Biochemist: The target is FliL, a flagellar protein from Nitrospirota, or possibly one domain of it. Its sequence is: MKIFFKRTGGLAAISLSVTLDTDALPAEDSRRLQNLINAVSFFNQPDSLRSAKPGADLFHYEIKAEVEGRIKTIEIDESVVPDIFRPLLDHLIELARVKKK

Our starting minibinder is: NEEEEKQEKEVIKQDKEEEKKEKKGTEEGRRLRRERLLGKTKRLFEEMKDIELLGDEELLKRFKKFAGRILKRYFGNDPELGREVIREAWRRVQ

In silico complex, binder last:
Amino acid sequence: MKIFFKRTGGLAAISLSVTLDTDALPAEDSRRLQNLINAVSFFNQPDSLRSAKPGADLFHYEIKAEVEGRIKTIEIDESVVPDIFRPLLDHLIELARVKKK
Amino acid sequence: NEEEEKQEKEVIKQDKEEEKKEKKGTEEGRRLRRERLLGKTKRLFEEMKDIELLGDEELLKRFKKFAGRILKRYFGNDPELGREVIREAWRRVQ
């Protein structure tokens, strides 16, 4: 499974991103990412979860996943992040900080 | 600087508009305000963490002062809520 994650926006306008290949990760980390992707039913979600209400301090999220030839990108505005997405986003943010991108 | 002052004014304007929607004096209004300010405070702390990772000490110093003014806007009239929300937001960003 290949994942691209990007967070933009906020008051400092710092972009965080990470590109992951679960085949290049330890088995436990690979399993955790797979479980998080499955928990949100990633490929059954809308491509875009947008809010009409902008905010100067709001983040914007982009997640691209490729699993067994299927490719999907989901974009999510901070103000409409579903609760089920929170664990996945938190983990991807943590990984993006470790990679320093 | 002018860009930072412009952003601060926009943050204050948006906070005032959101406050009008929270139906002050109701339990639902208090819950919505707490949740909203928790999210905003958490994002400030996330950005400070990101600036620390960049290693830009001068930007970090300026952003800390900027964030302090914004938090005073949020919690200056409700310091008990401020202590509760700031503690929780900090815990979540660790």

Where does it sit?

Structural biologist: Across the target's loops around L11 and D57 and the neighbouring strand and helix, mainly using its own second helix. Nothing here comes from an assay: the structures and all effects on binding are a model's predictions. Each mutant is built on the best binder so far, the working design, and compared with it.

Biochemist: How does R43L in the binder affect the predicted thermodynamic favourability of binding?

Structural biologist: It goes down. R43, in the second helix, forms a salt bridge with the target's D57, hydrogen-bonds to its backbone and packs against F59 and E78. Leucine can make neither polar interaction, which probably explains why the mutant has no reliable pose. We keep arginine.

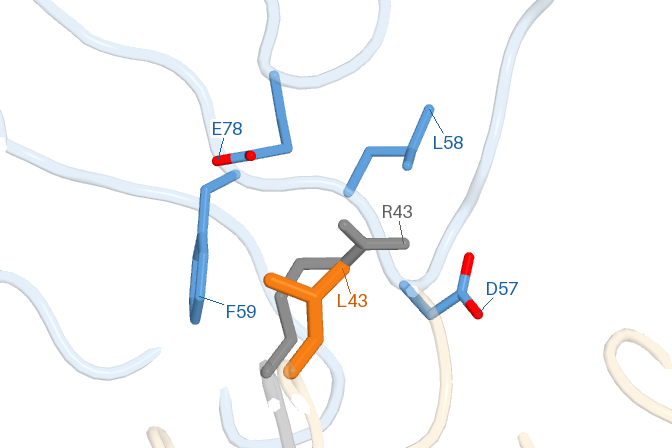
R43L near target D57, L58, F59 and E78, with the old side chain gray, the new one orange and target residues blue. Throughout, dashed lines are the polar contacts of just the one model drawn; only those that persist from model to model count as bonds in the text.

Biochemist: What does K40R do?

Structural biologist: It strengthens predicted binding. Both side chains form a salt bridge from the second helix to the target's D57, but arginine also packs against it, as the binder's R43 now does too. The broad guanidinium group may fit the acid better. This becomes the working design.

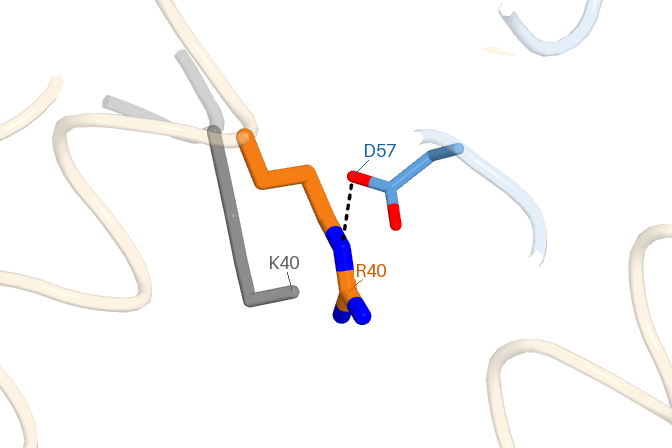
K40R beside target D57.

Biochemist: Judge the D50Q mutant: does predicted binding drop?

Structural biologist: Yes, sharply. D50, further along that helix, bridges the target's R7 and R97 and rests against I14 and L16. Glutamine is polar but neutral, so it presumably cannot satisfy two arginines, and its docking is uncertain. Aspartate stays.

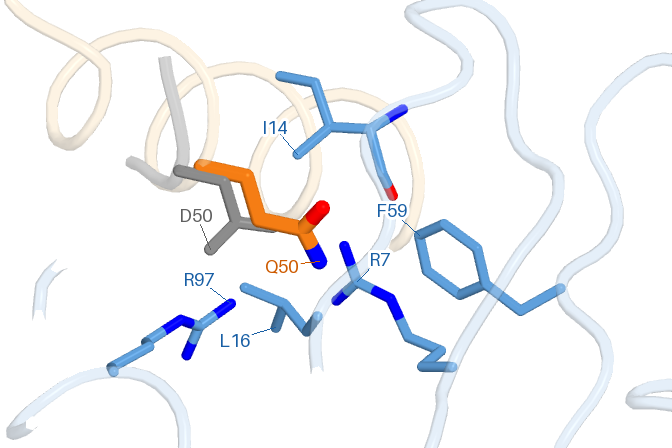
D50Q laid onto the earlier design's pose, with target R7, I14, L16, F59 and R97.

Biochemist: How does R43F affect the favourability of binding?

Structural biologist: It falls steeply in the prediction. Here R43 lies against the target's D57, L58 and F59, keeping both polar links to D57. An aromatic ring might suit the hydrophobic neighbours, but it offers the acid no charge, and no dependable pose emerges. We retain R43.

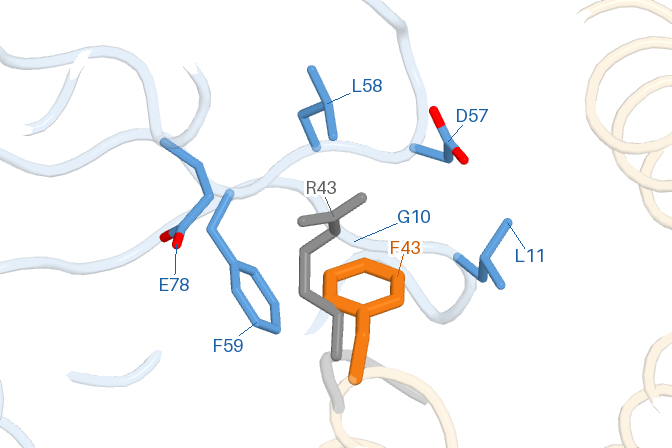
R43F with target G10, L11, D57, L58, F59 and E78.

Biochemist: And what does L44F do?

Structural biologist: It greatly weakens predicted binding. L44, in the second helix, only grazes the target's L11, and the mutant cannot be placed with confidence. So faint a contact doesn't explain the loss, though the larger ring could disturb local packing. Leucine stays.

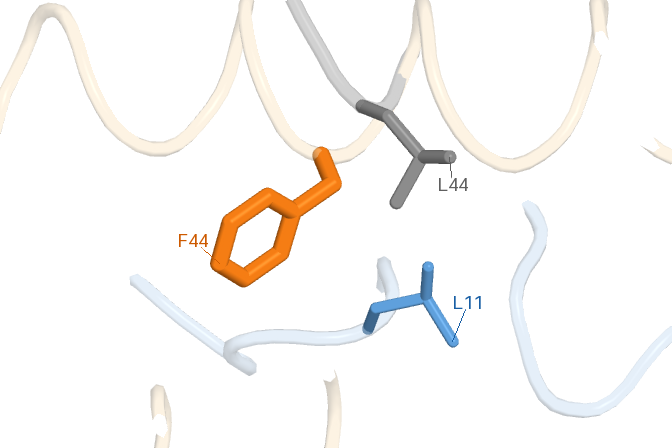
L44F near target L11.

Biochemist: Does binding drop with L53M?

Structural biologist: Yes, it is predicted to drop. Leucine and methionine both pack from the second helix against the target's R97, so the contacts reveal no cause. Perhaps the more flexible methionine costs more to hold still. We keep L53.

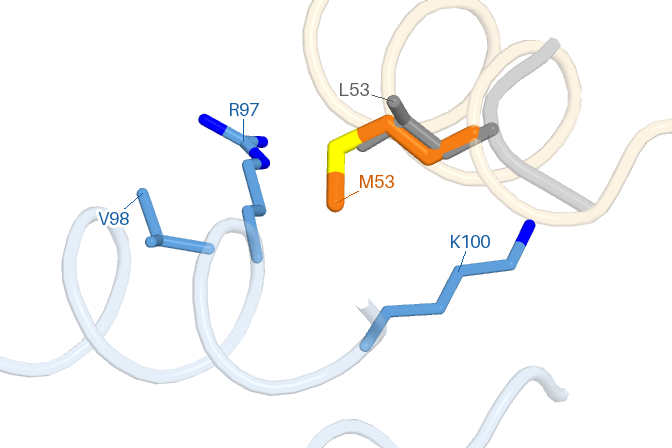
L53M with target R97, V98 and K100.

Biochemist: How is favourability affected by I51V?

Structural biologist: The computed favourability goes down a long way. Valine, one carbon shorter, still reaches the target's I14 from the second helix. Elsewhere, though, the binder's R43 stops packing on D57 and L58, and its F63 leaves L11. Isoleucine's bulk may help seat the whole interface, and we retain it.

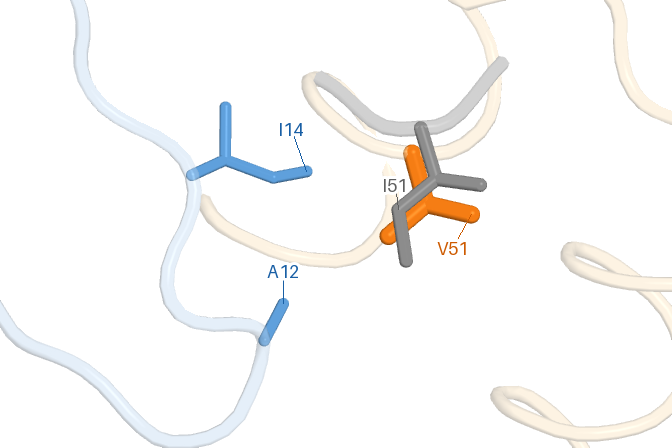
I51V beside target A12 and I14.

Biochemist: What does E47V do to binding?

Structural biologist: It strengthens it, according to the model. E47, in the second helix, packs against the target's G10, L11, A12 and F59 and hydrogen-bonds to the backbone of L11 and A12. Valine keeps only the packing on A12 and F59. Meanwhile the binder's E46 gains contact with F59 and a backbone hydrogen bond to R97.

There are trade-offs: the binder's R40 and F63 lose packing on D57 and A12 respectively, and its K42 nears the like-charged R86, although its K21 escapes a similar encounter with K53. I infer that burying a carboxylate in this nonpolar patch costs more than its hydrogen bonds repay. V47 joins R40 in the working design.

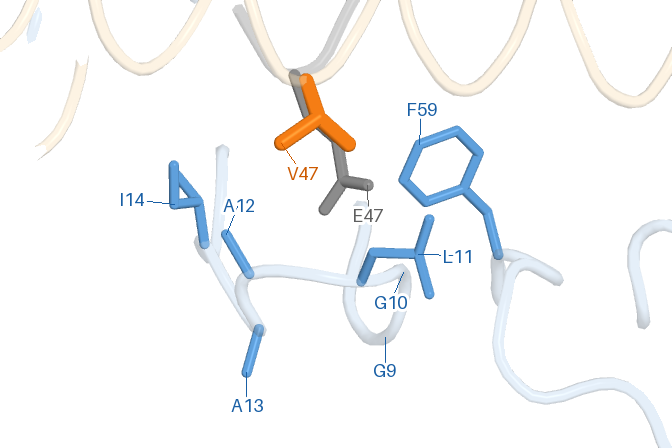
E47V with the target stretch from G9 to I14, and F59.

Biochemist: Judge K49P: does binding drop?

Structural biologist: Yes, a large drop is predicted. K49 packs against the target's R97 despite their shared positive charge. Proline removes that repulsion, but it lacks a backbone NH and probably distorts the second helix. No trustworthy pose results, and lysine stays.

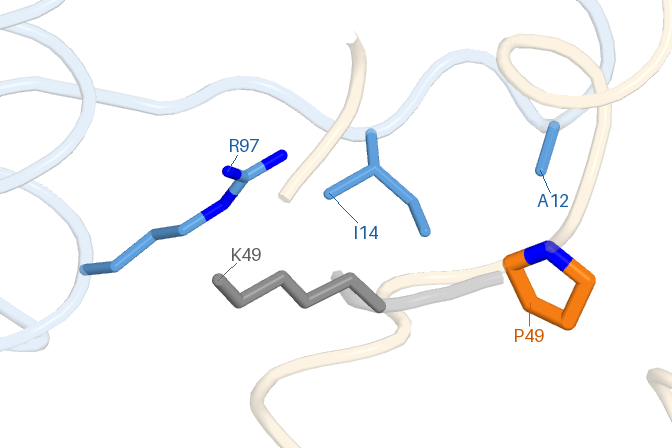
K49P laid onto the earlier design's pose, with target A12, I14 and R97.

Biochemist: How does D50L affect favourability?

Structural biologist: It is predicted to fall heavily. Leucine might suit the target's I14 and L16, but it cannot form aspartate's salt bridges to R7 and R97, and the pose becomes uncertain. Together with glutamine, this suggests that the negative charge is what matters. We keep D50.

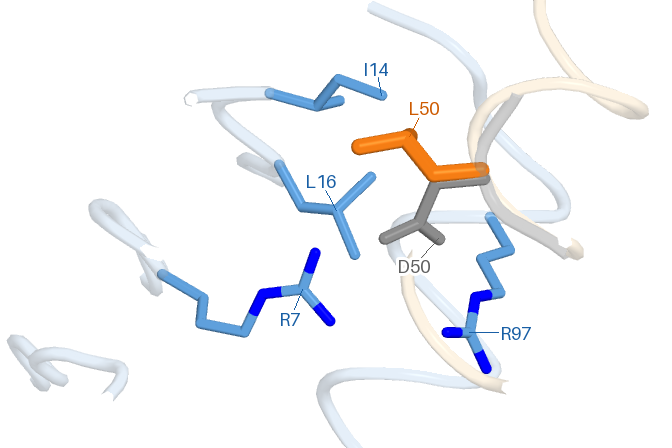
D50L laid onto the earlier design's pose, with target R7, I14, L16 and R97.

Biochemist: What does R40E do?

Structural biologist: It weakens modelled binding severely. In the current working design, R40 only brushes the target's D57. Glutamate packs against it, putting two negative charges together, and the binder's D50 loses contact with L16. Repulsion is the likely cause, so even a light contact can constrain charge. Arginine stays.

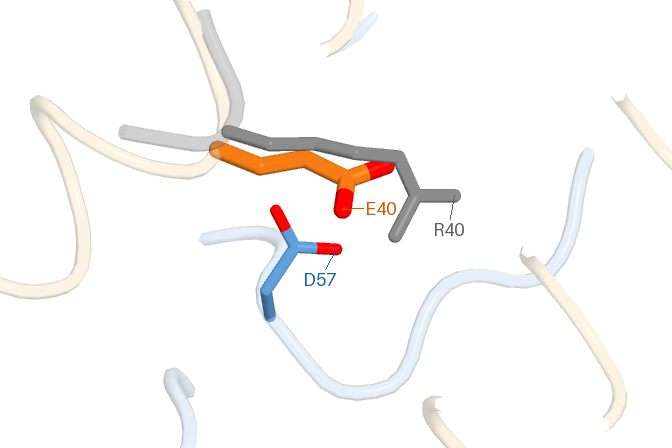
R40E beside target D57.

Biochemist: Does binding drop with R43K?

Structural biologist: Yes, steeply, in the prediction. Lysine keeps the backbone hydrogen bond and packing at the target's D57, but its salt bridge moves to E78 and it no longer touches L58 or F59. The binder's R40 and F63 gain packing, yet its first helix loses contacts from Q7 and V11 to L11, and from Q14 to G55. Considering leucine and phenylalanine too, this position seems to need arginine's combination of charge, reach and flat shape. R43 remains.

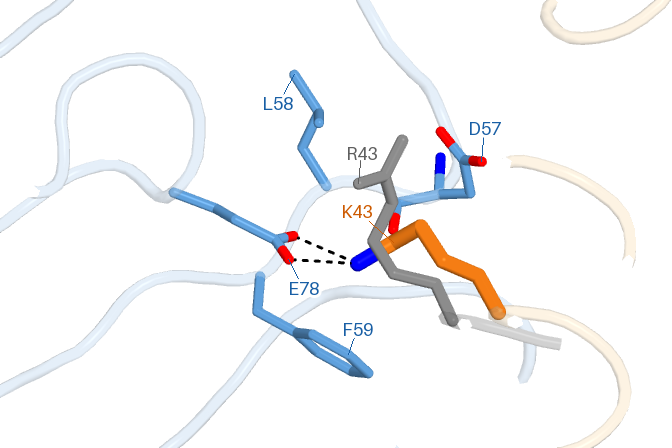
R43K with target D57, L58, F59 and E78.

Biochemist: How is favourability affected by E18R?

Structural biologist: It goes down greatly in the model. E18, in the first helix, forms a salt bridge with the target's K53. Arginine makes no lasting contact and may be repelled by that lysine. New packing by the binder's E10 on A56 and R40 on D57 apparently cannot compensate. We keep glutamate.

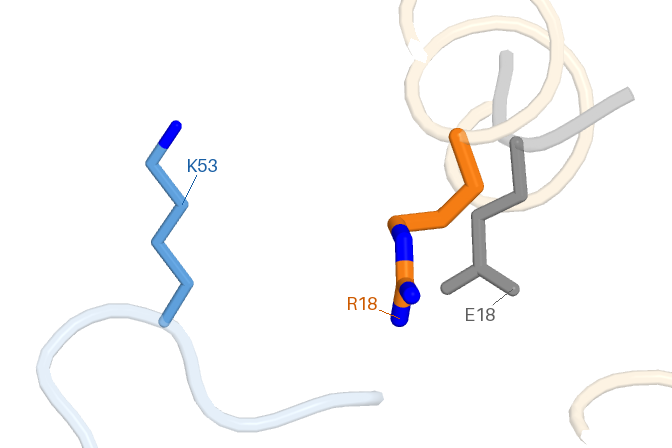
E18R near target K53.

Biochemist: What about E18W?

Structural biologist: It weakens predicted binding. Tryptophan also gives up the bridge to the target's K53 without finding a stable partner. The loss is smaller than with arginine, plausibly because this replacement removes the attraction without adding repulsion. E18 stays.

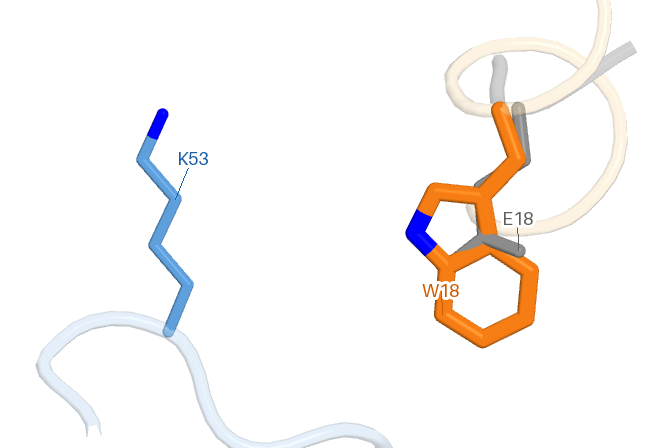
E18W near target K53.

Biochemist: Judge the L54E mutant: does binding drop?

Structural biologist: No, it is predicted to climb. L54, in the second helix, packs against the target's I14. Glutamate preserves that contact and adds a salt bridge to K100. The binder's E10, I51 and L53 also gain packing on A56, A12 and K101 respectively, while R43 loses its hydrogen bond to the D57 backbone and D50 leaves L16. Glutamate probably suits this boundary because its methylenes can cover a hydrophobic residue while its tip reaches a positive one. E54 enters the working design.

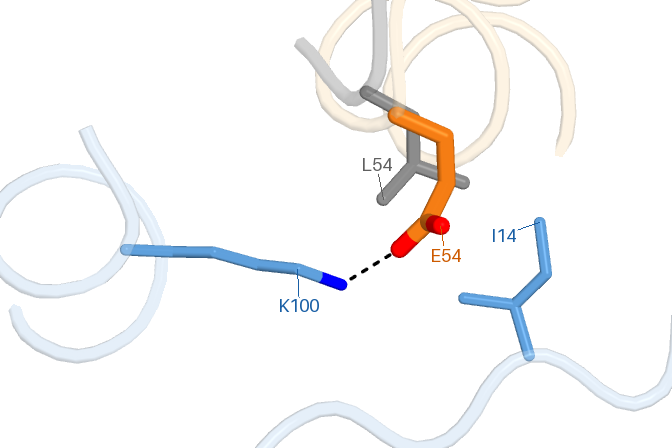
L54E with target I14 and K100.

Biochemist: How does E46S affect favourability?

Structural biologist: The predicted favourability goes down. E46, in the second helix, forms salt bridges with the target's R7 and R97. Serine keeps the F59 packing and the backbone hydrogen bond to R97, but turns both bridges into ordinary hydrogen bonds, which are probably weaker. The binder's F66 gains contact with L11, while Q7 loses its hydrogen bond there and V47 and I51 leave A12. We retain E46.

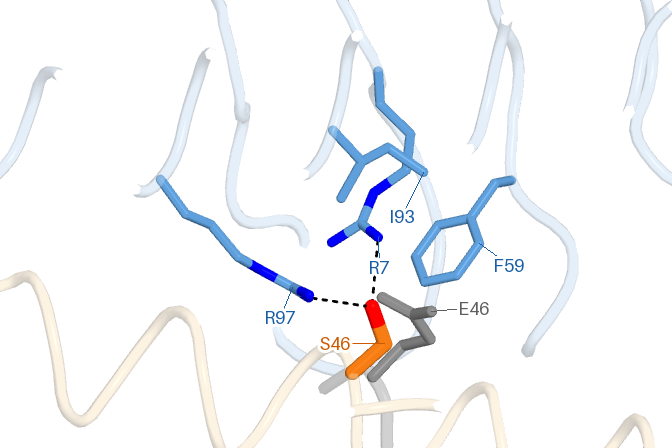
E46S with target R7, F59, I93 and R97.

Biochemist: Which design is best overall?

Structural biologist: The one carrying K40R, E47V and L54E. It has a confidently modelled interface and is predicted to bind far better than the start. Its sequence is: NEEEEKQEKEVIKQDKEEEKKEKKGTEEGRRLRRERLLGRTKRLFEVMKDIELEGDEELLKRFKKFAGRILKRYFGNDPELGREVIREAWRRVQ

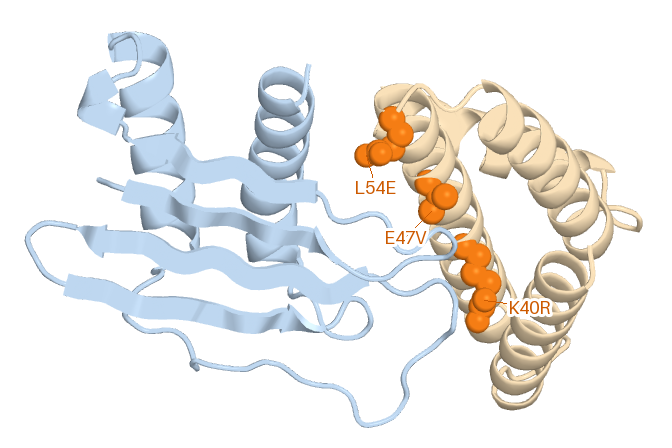
The whole final complex, with the target pale blue, the binder pale orange and side chains that differ from the start as orange spheres.

Biochemist: So what does this target want from a binder?

Structural biologist: The predictions favour an intact second helix with charges matched to the target. At one end, they favour arginines at binder positions 40 and 43, facing the target's D57. Further along, they favour acids at 46 and 50 for R7 and R97, and glutamate at 54 for K100. The nonpolar patch of A12, I14 and F59 suits valine at 47 and isoleucine at 51. Leucine is preferred at 44 and 53, and glutamate at 18 in the first helix, near the target's K53.

They argue against an acid at 40, a base or tryptophan at 18, neutral replacements at 46 or 50, proline at 49 and a bulky ring at 44. Even conservative replacements, lysine at 43 and valine at 51, are predicted to cost a great deal.